# Binder design against Programmed cell death protein 5

Target sequence: MADEELEALRRQRLAELQAKHGDPGDAAQQEAKHREAEMRNSILAQVLDQSARARLSNLALVKPEKTKAVENYLIQMARYGQLSEKVSEQGLIEILKKVSQQTEKTTTVKFNRRKVMDSDEDDDY

Starting minibinder: SELDEVRAMIQLVEDDIRIYEWQLLDLSIKIRQKISKIRNGEDTRENRRELRQLIREFMRVLRQYRRAIRELVLFKRHERRLEAEIAAAQ

All structures and outcomes described here are computed predictions, and none has been checked by experiment.

## 1. W22Y

W22Y, in the binder's first helix, left predicted binding about level with the starting design, which remained the reference. Tyrosine kept tryptophan's packing against target M39, R40, I43 and I75 and added hydrogen bonds to E36 and R40. However, binder I29 and Q33 lost contacts, so gains and losses may have cancelled.

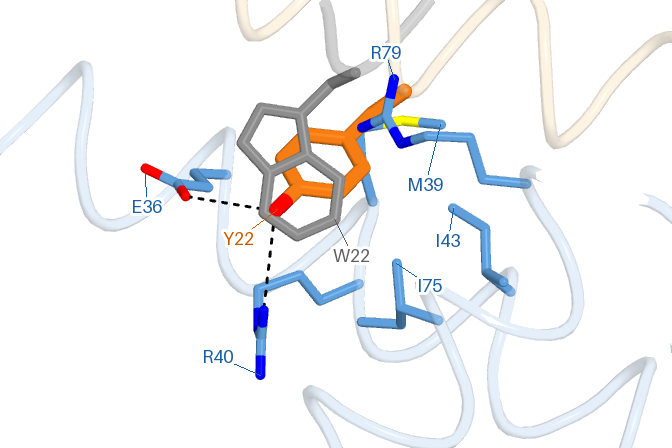
W22Y, with the old side chain gray, the new one orange, and target residues including E36, M39, R40, I43 and I75 blue. Dashes in these pictures mark polar contacts in a single prediction; the text follows the consensus of the predictions, so the two can differ.

## 2. R32N

Further along that helix, R32N made no appreciable difference to the prediction and was not kept. Arginine had rested against G81 in a target loop, whereas the shorter asparagine found no lasting partner. That loop contact probably contributed little.

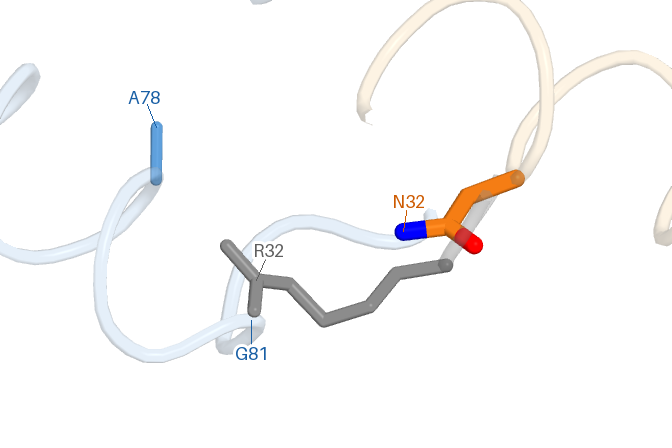
R32N beside target A78 and G81.

## 3. K30Y

K30Y was predicted to impair binding severely. The binder's lysine had lain against target Q46, and with tyrosine the complex could not be modelled reliably. A rigid aromatic ring may fit poorly where a flexible, charged chain had met the target helix.

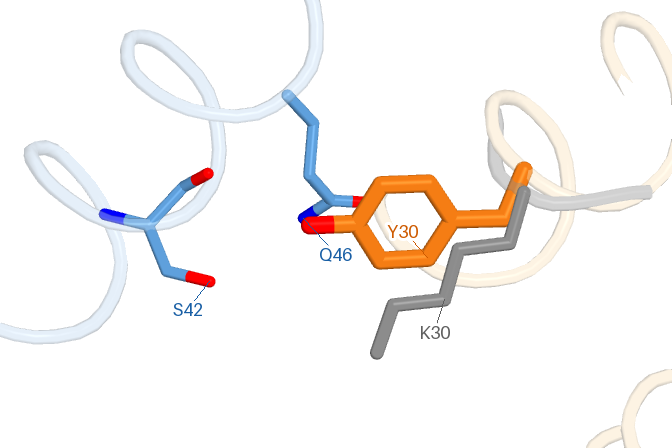
K30Y laid onto the reference pose, near target S42 and Q46.

## 4. S36R

With S36R, predicted binding was essentially unchanged, and the reference stood. Serine's hydrogen bond to target E85 gave way to arginine packing against target S84 and bonding to its backbone. One loop contact seems to have replaced another of similar worth.

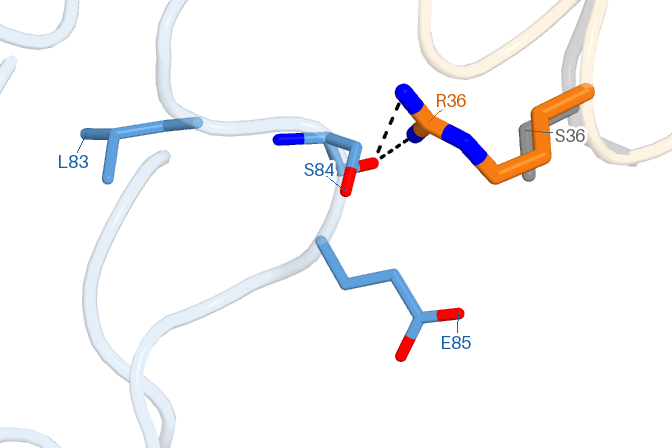
S36R near target L83, S84 and E85, with the old binder laid onto the new pose.

## 5. R18W

The R18W variant came out behind in the prediction. Binder R18 had packed against target E36 and formed a salt bridge with it. Tryptophan cannot pair charges with glutamate, a plausible cause of the setback, although its own placement was too uncertain to interpret.

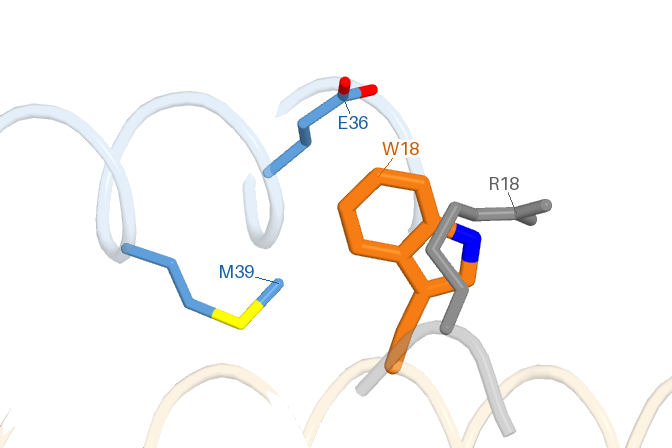
R18W with target E36 and M39.

## 6. Q33E

Q33E was predicted to diminish binding. Binder Q33 had hydrogen-bonded to the backbone of target Q46, and the variant gave no dependable bound structure. Glutamate has nearly the shape of glutamine, so the likely trouble was its negative charge or the loss of the amide as a hydrogen-bond donor.

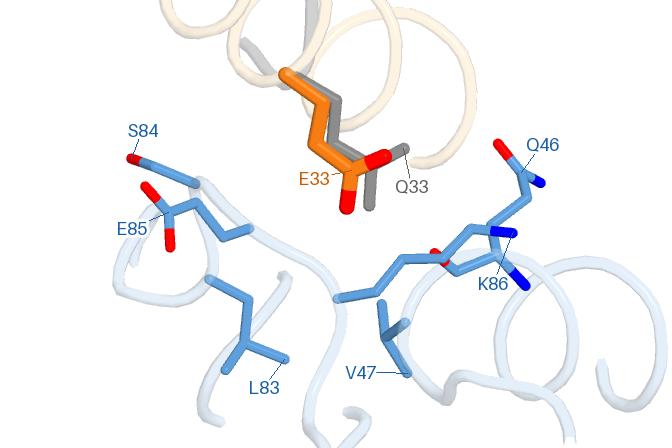
Q33E laid onto the reference pose, among target Q46, V47, S84 and E85.

## 7. I29T

Predicted binding was much weaker with I29T. The binder's isoleucine had sat against a nonpolar patch formed by target I43, V47 and A78. The variant's position was unresolved, but threonine's hydroxyl would presumably be costly to bury there without a hydrogen-bond partner.

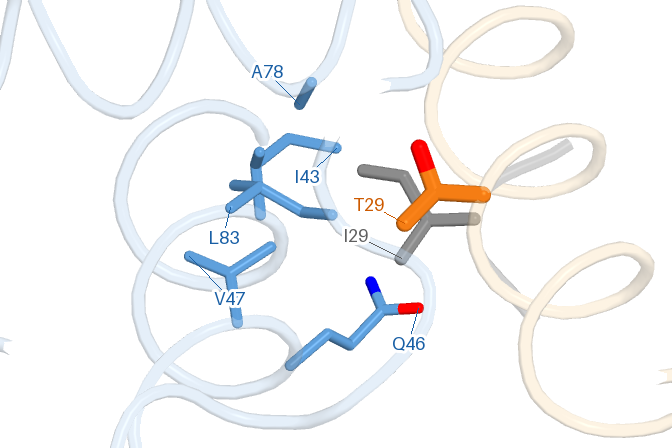
I29T overlaid on the reference pose, facing target I43, V47 and A78.

## 8. L25K

L25K came out far behind in the prediction. Binder L25 had nestled against target I43, A78 and R79, while the lysine variant could not be placed with confidence. A positive charge probably suited neither the nonpolar surface nor the nearby target arginine.

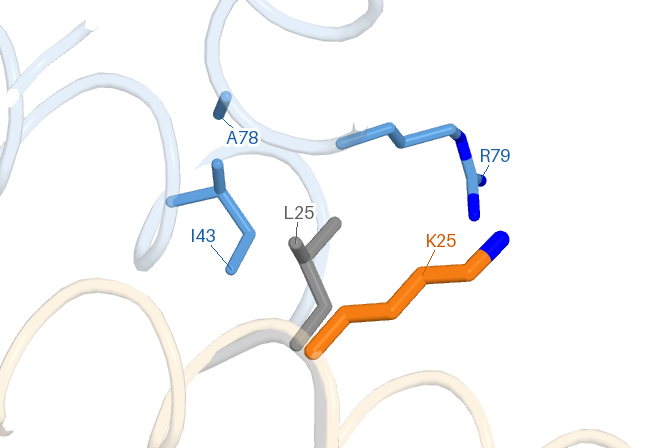
L25K laid onto the reference pose, beside target I43, A78 and R79.

## 9. I29F

The mutation I29F was predicted to diminish binding sharply. No trustworthy arrangement replaced isoleucine's packing against target I43, V47 and A78. Phenylalanine is also hydrophobic, which suggests that size or shape was the problem: its ring may have crowded the patch.

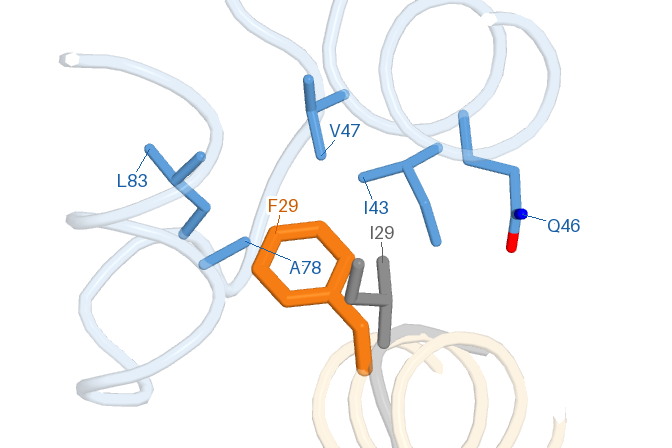
I29F overlaid on the reference pose, with target I43, V47, A78 and L83.

## 10. I29V

I29V was predicted to improve binding, and this variant became the reference. Valine kept the contact with target V47 but gave up I43 and A78, while binder D26 lost its hydrogen bonds to target S42 and Q46. These losses do not explain the gain. Taken with threonine and phenylalanine, the result suggests a preference for a compact, fully nonpolar side chain.

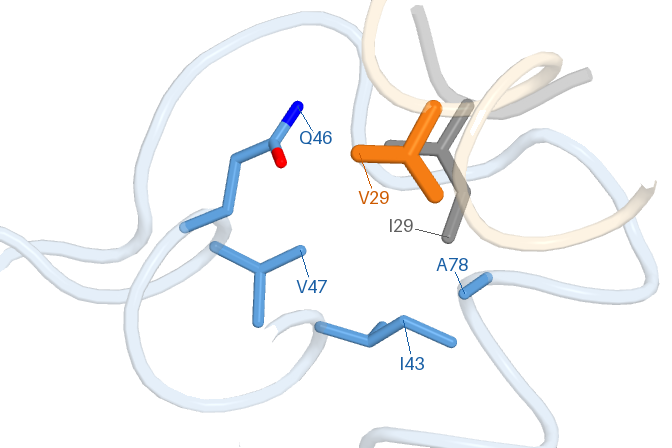
I29V near target I43, Q46, V47 and A78.

## 11. W22L

Predicted binding was weaker with W22L. In the reference, binder W22 hydrogen-bonded to target E36 and lay across E36, M39, R40, I43 and I75. Leucine lost that bond and no longer reached I43 or I75. It was probably too small to cover the surface that an aromatic ring spanned.

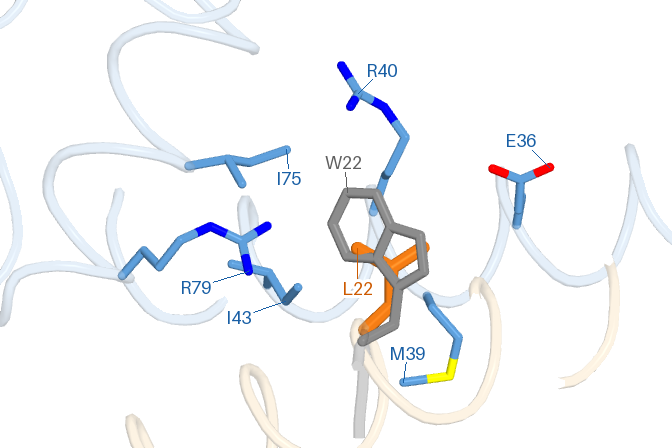
W22L among target E36, M39, R40, I43 and I75.

## 12. S36A

S36A came out about even in the prediction and was not carried forward. Alanine lost serine's hydrogen bond to target E85 and only grazed S84. As with arginine at this position, the E85 bond appeared dispensable, perhaps because water could take its place.

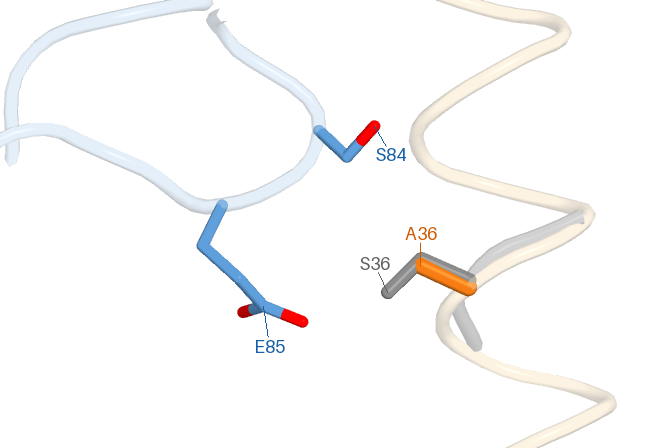
S36A beside target S84 and E85.

## 13. W22D

W22D was predicted to impair binding greatly. The binder's tryptophan had covered a broad area that included target M39, I43 and I75, and with aspartate no reliable complex emerged. A short, charged side chain would leave those nonpolar residues uncovered and might also repel target E36.

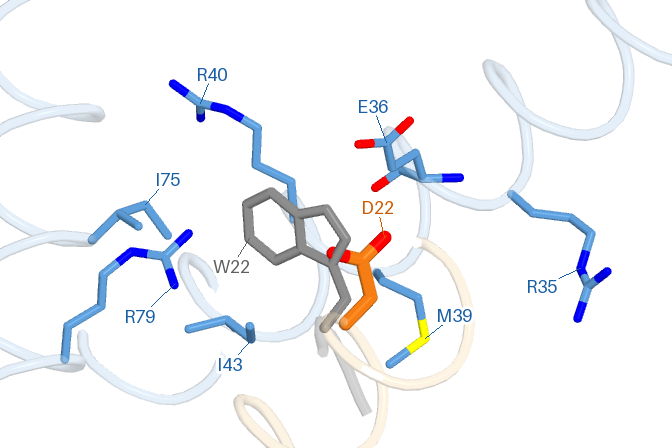
W22D laid onto the reference pose, near target E36, M39, R40, I43 and I75.

## 14. D15N

D15N, earlier in the first helix, came out ahead in the prediction and joined I29V in the reference. Asparagine preserved aspartate's contact with target A32 and added a hydrogen bond to target Q29. The neutral amide can both donate and accept hydrogen bonds, so the gain may reflect the new bond, the removal of a charge, or both.

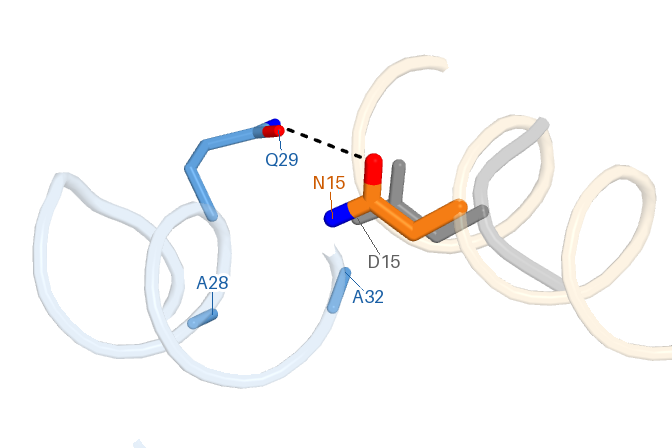
D15N with target A28, Q29 and A32.

## 15. W22L

Made in the reference carrying D15N, W22L was again predicted to diminish binding. Leucine still touched target E36, M39 and R40 but lost I43 and I75, and the salt bridge from binder D16 to target R13 also disappeared. Seeing the same local loss in both backgrounds supports the inference that reaching I43 and I75 mattered.

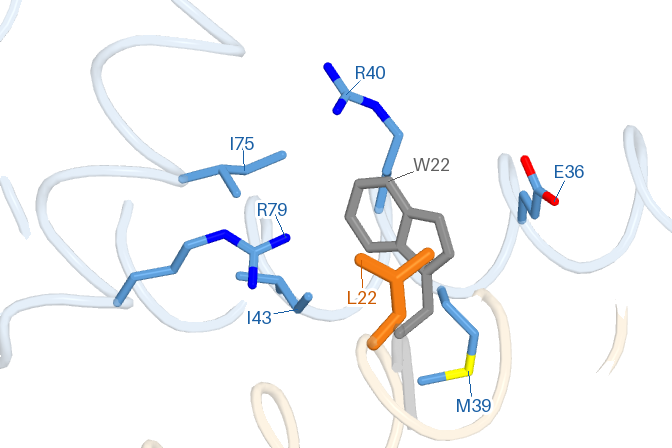
W22L with target M39, R40, I43, I75 and R79.

## 16. D26L

D26L was predicted to boost binding and was added to the reference. Binder D26, by then without its original hydrogen bonds, had simply rested against target M39 and I43. Leucine kept those contacts and extended the packing to S42 and Q46. A hydrocarbon side chain probably suited the methionine and isoleucine better than a carboxylate, which is costly to remove from water.

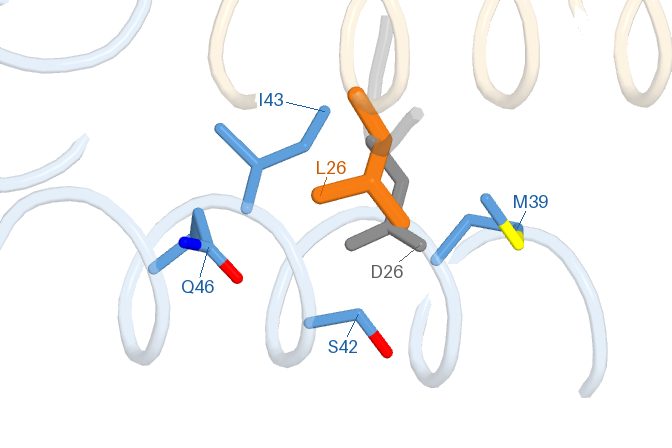
D26L against target M39, S42, I43 and Q46.

## 17. I19M

Predicted binding held steady with I19M, so the reference kept isoleucine. Both side chains touched target R35, but methionine traded a contact with target E36 for one with M39. The position seemed to accommodate either nonpolar shape.

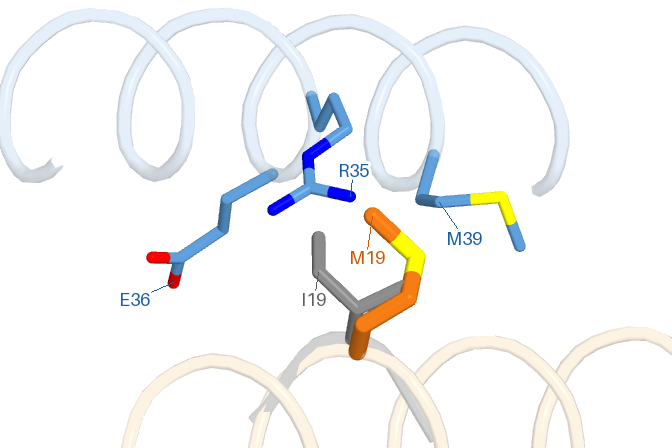
I19M beside target R35, E36 and M39.

## 18. N40R

N40R, near the end of the first helix, had no clear effect on predicted binding and was not adopted. Asparagine's hydrogen bond to target E85 became a salt bridge with added packing. The cost of desolvating and ordering a long arginine beside a loop may have offset the attraction.

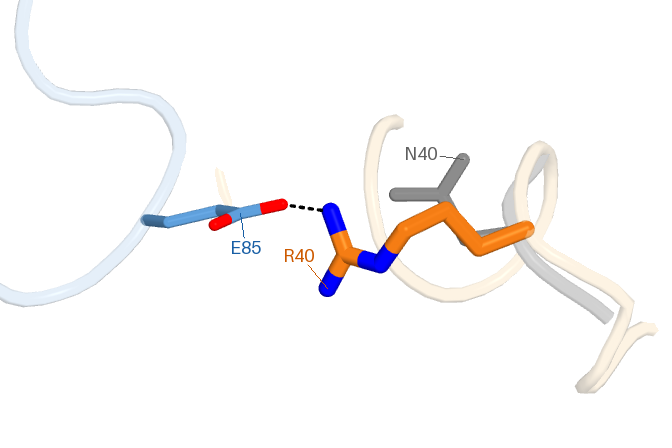
N40R with target E85.

## The final design and what the target wants

The best design carried D15N, D26L and I29V, and its predicted binding was far stronger than that of the starting minibinder.

Final sequence: SELDEVRAMIQLVENDIRIYEWQLLLLSVKIRQKISKIRNGEDTRENRRELRQLIREFMRVLRQYRRAIRELVLFKRHERRLEAEIAAAQ

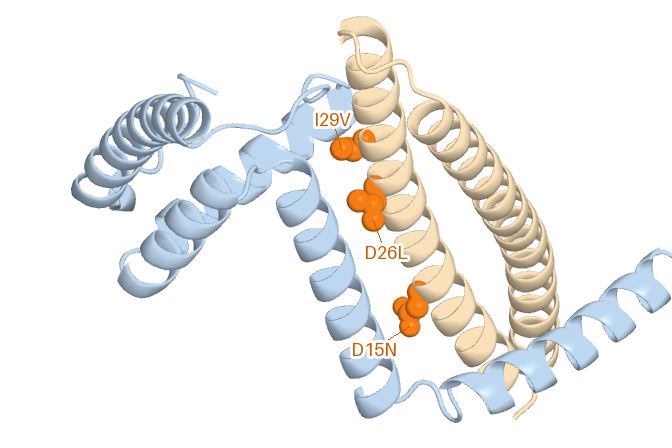
The final complex, with the target pale blue, the binder pale orange and the side chains that differ from the start as orange spheres.

The predictions favored a largely nonpolar core along the binder's first helix. Position 22 did best with an aromatic ring, tryptophan or tyrosine, that reached target I43 and I75. Leucine suited position 25, against target I43, A78 and R79, and position 26, against target M39, S42, I43 and Q46. At position 29, beside target V47, compact valine was preferred.

Around this core, the predictions favored matched polar residues on the binder: N15 for target Q29, R18 for target E36, and K30 and Q33 for target Q46. Binder positions 19, 32, 36 and 40 tolerated the substitutions tried, without benefit. Other modelled contacts, such as the salt bridges from binder D16 and E71 to target R13, were never probed by mutation.

The changes to avoid, by these predictions, were a charge at binder position 22, 25 or 26, a smaller nonaromatic residue at 22, a polar or bulky one at 29, an acid at 33, and large rings in place of R18 or K30.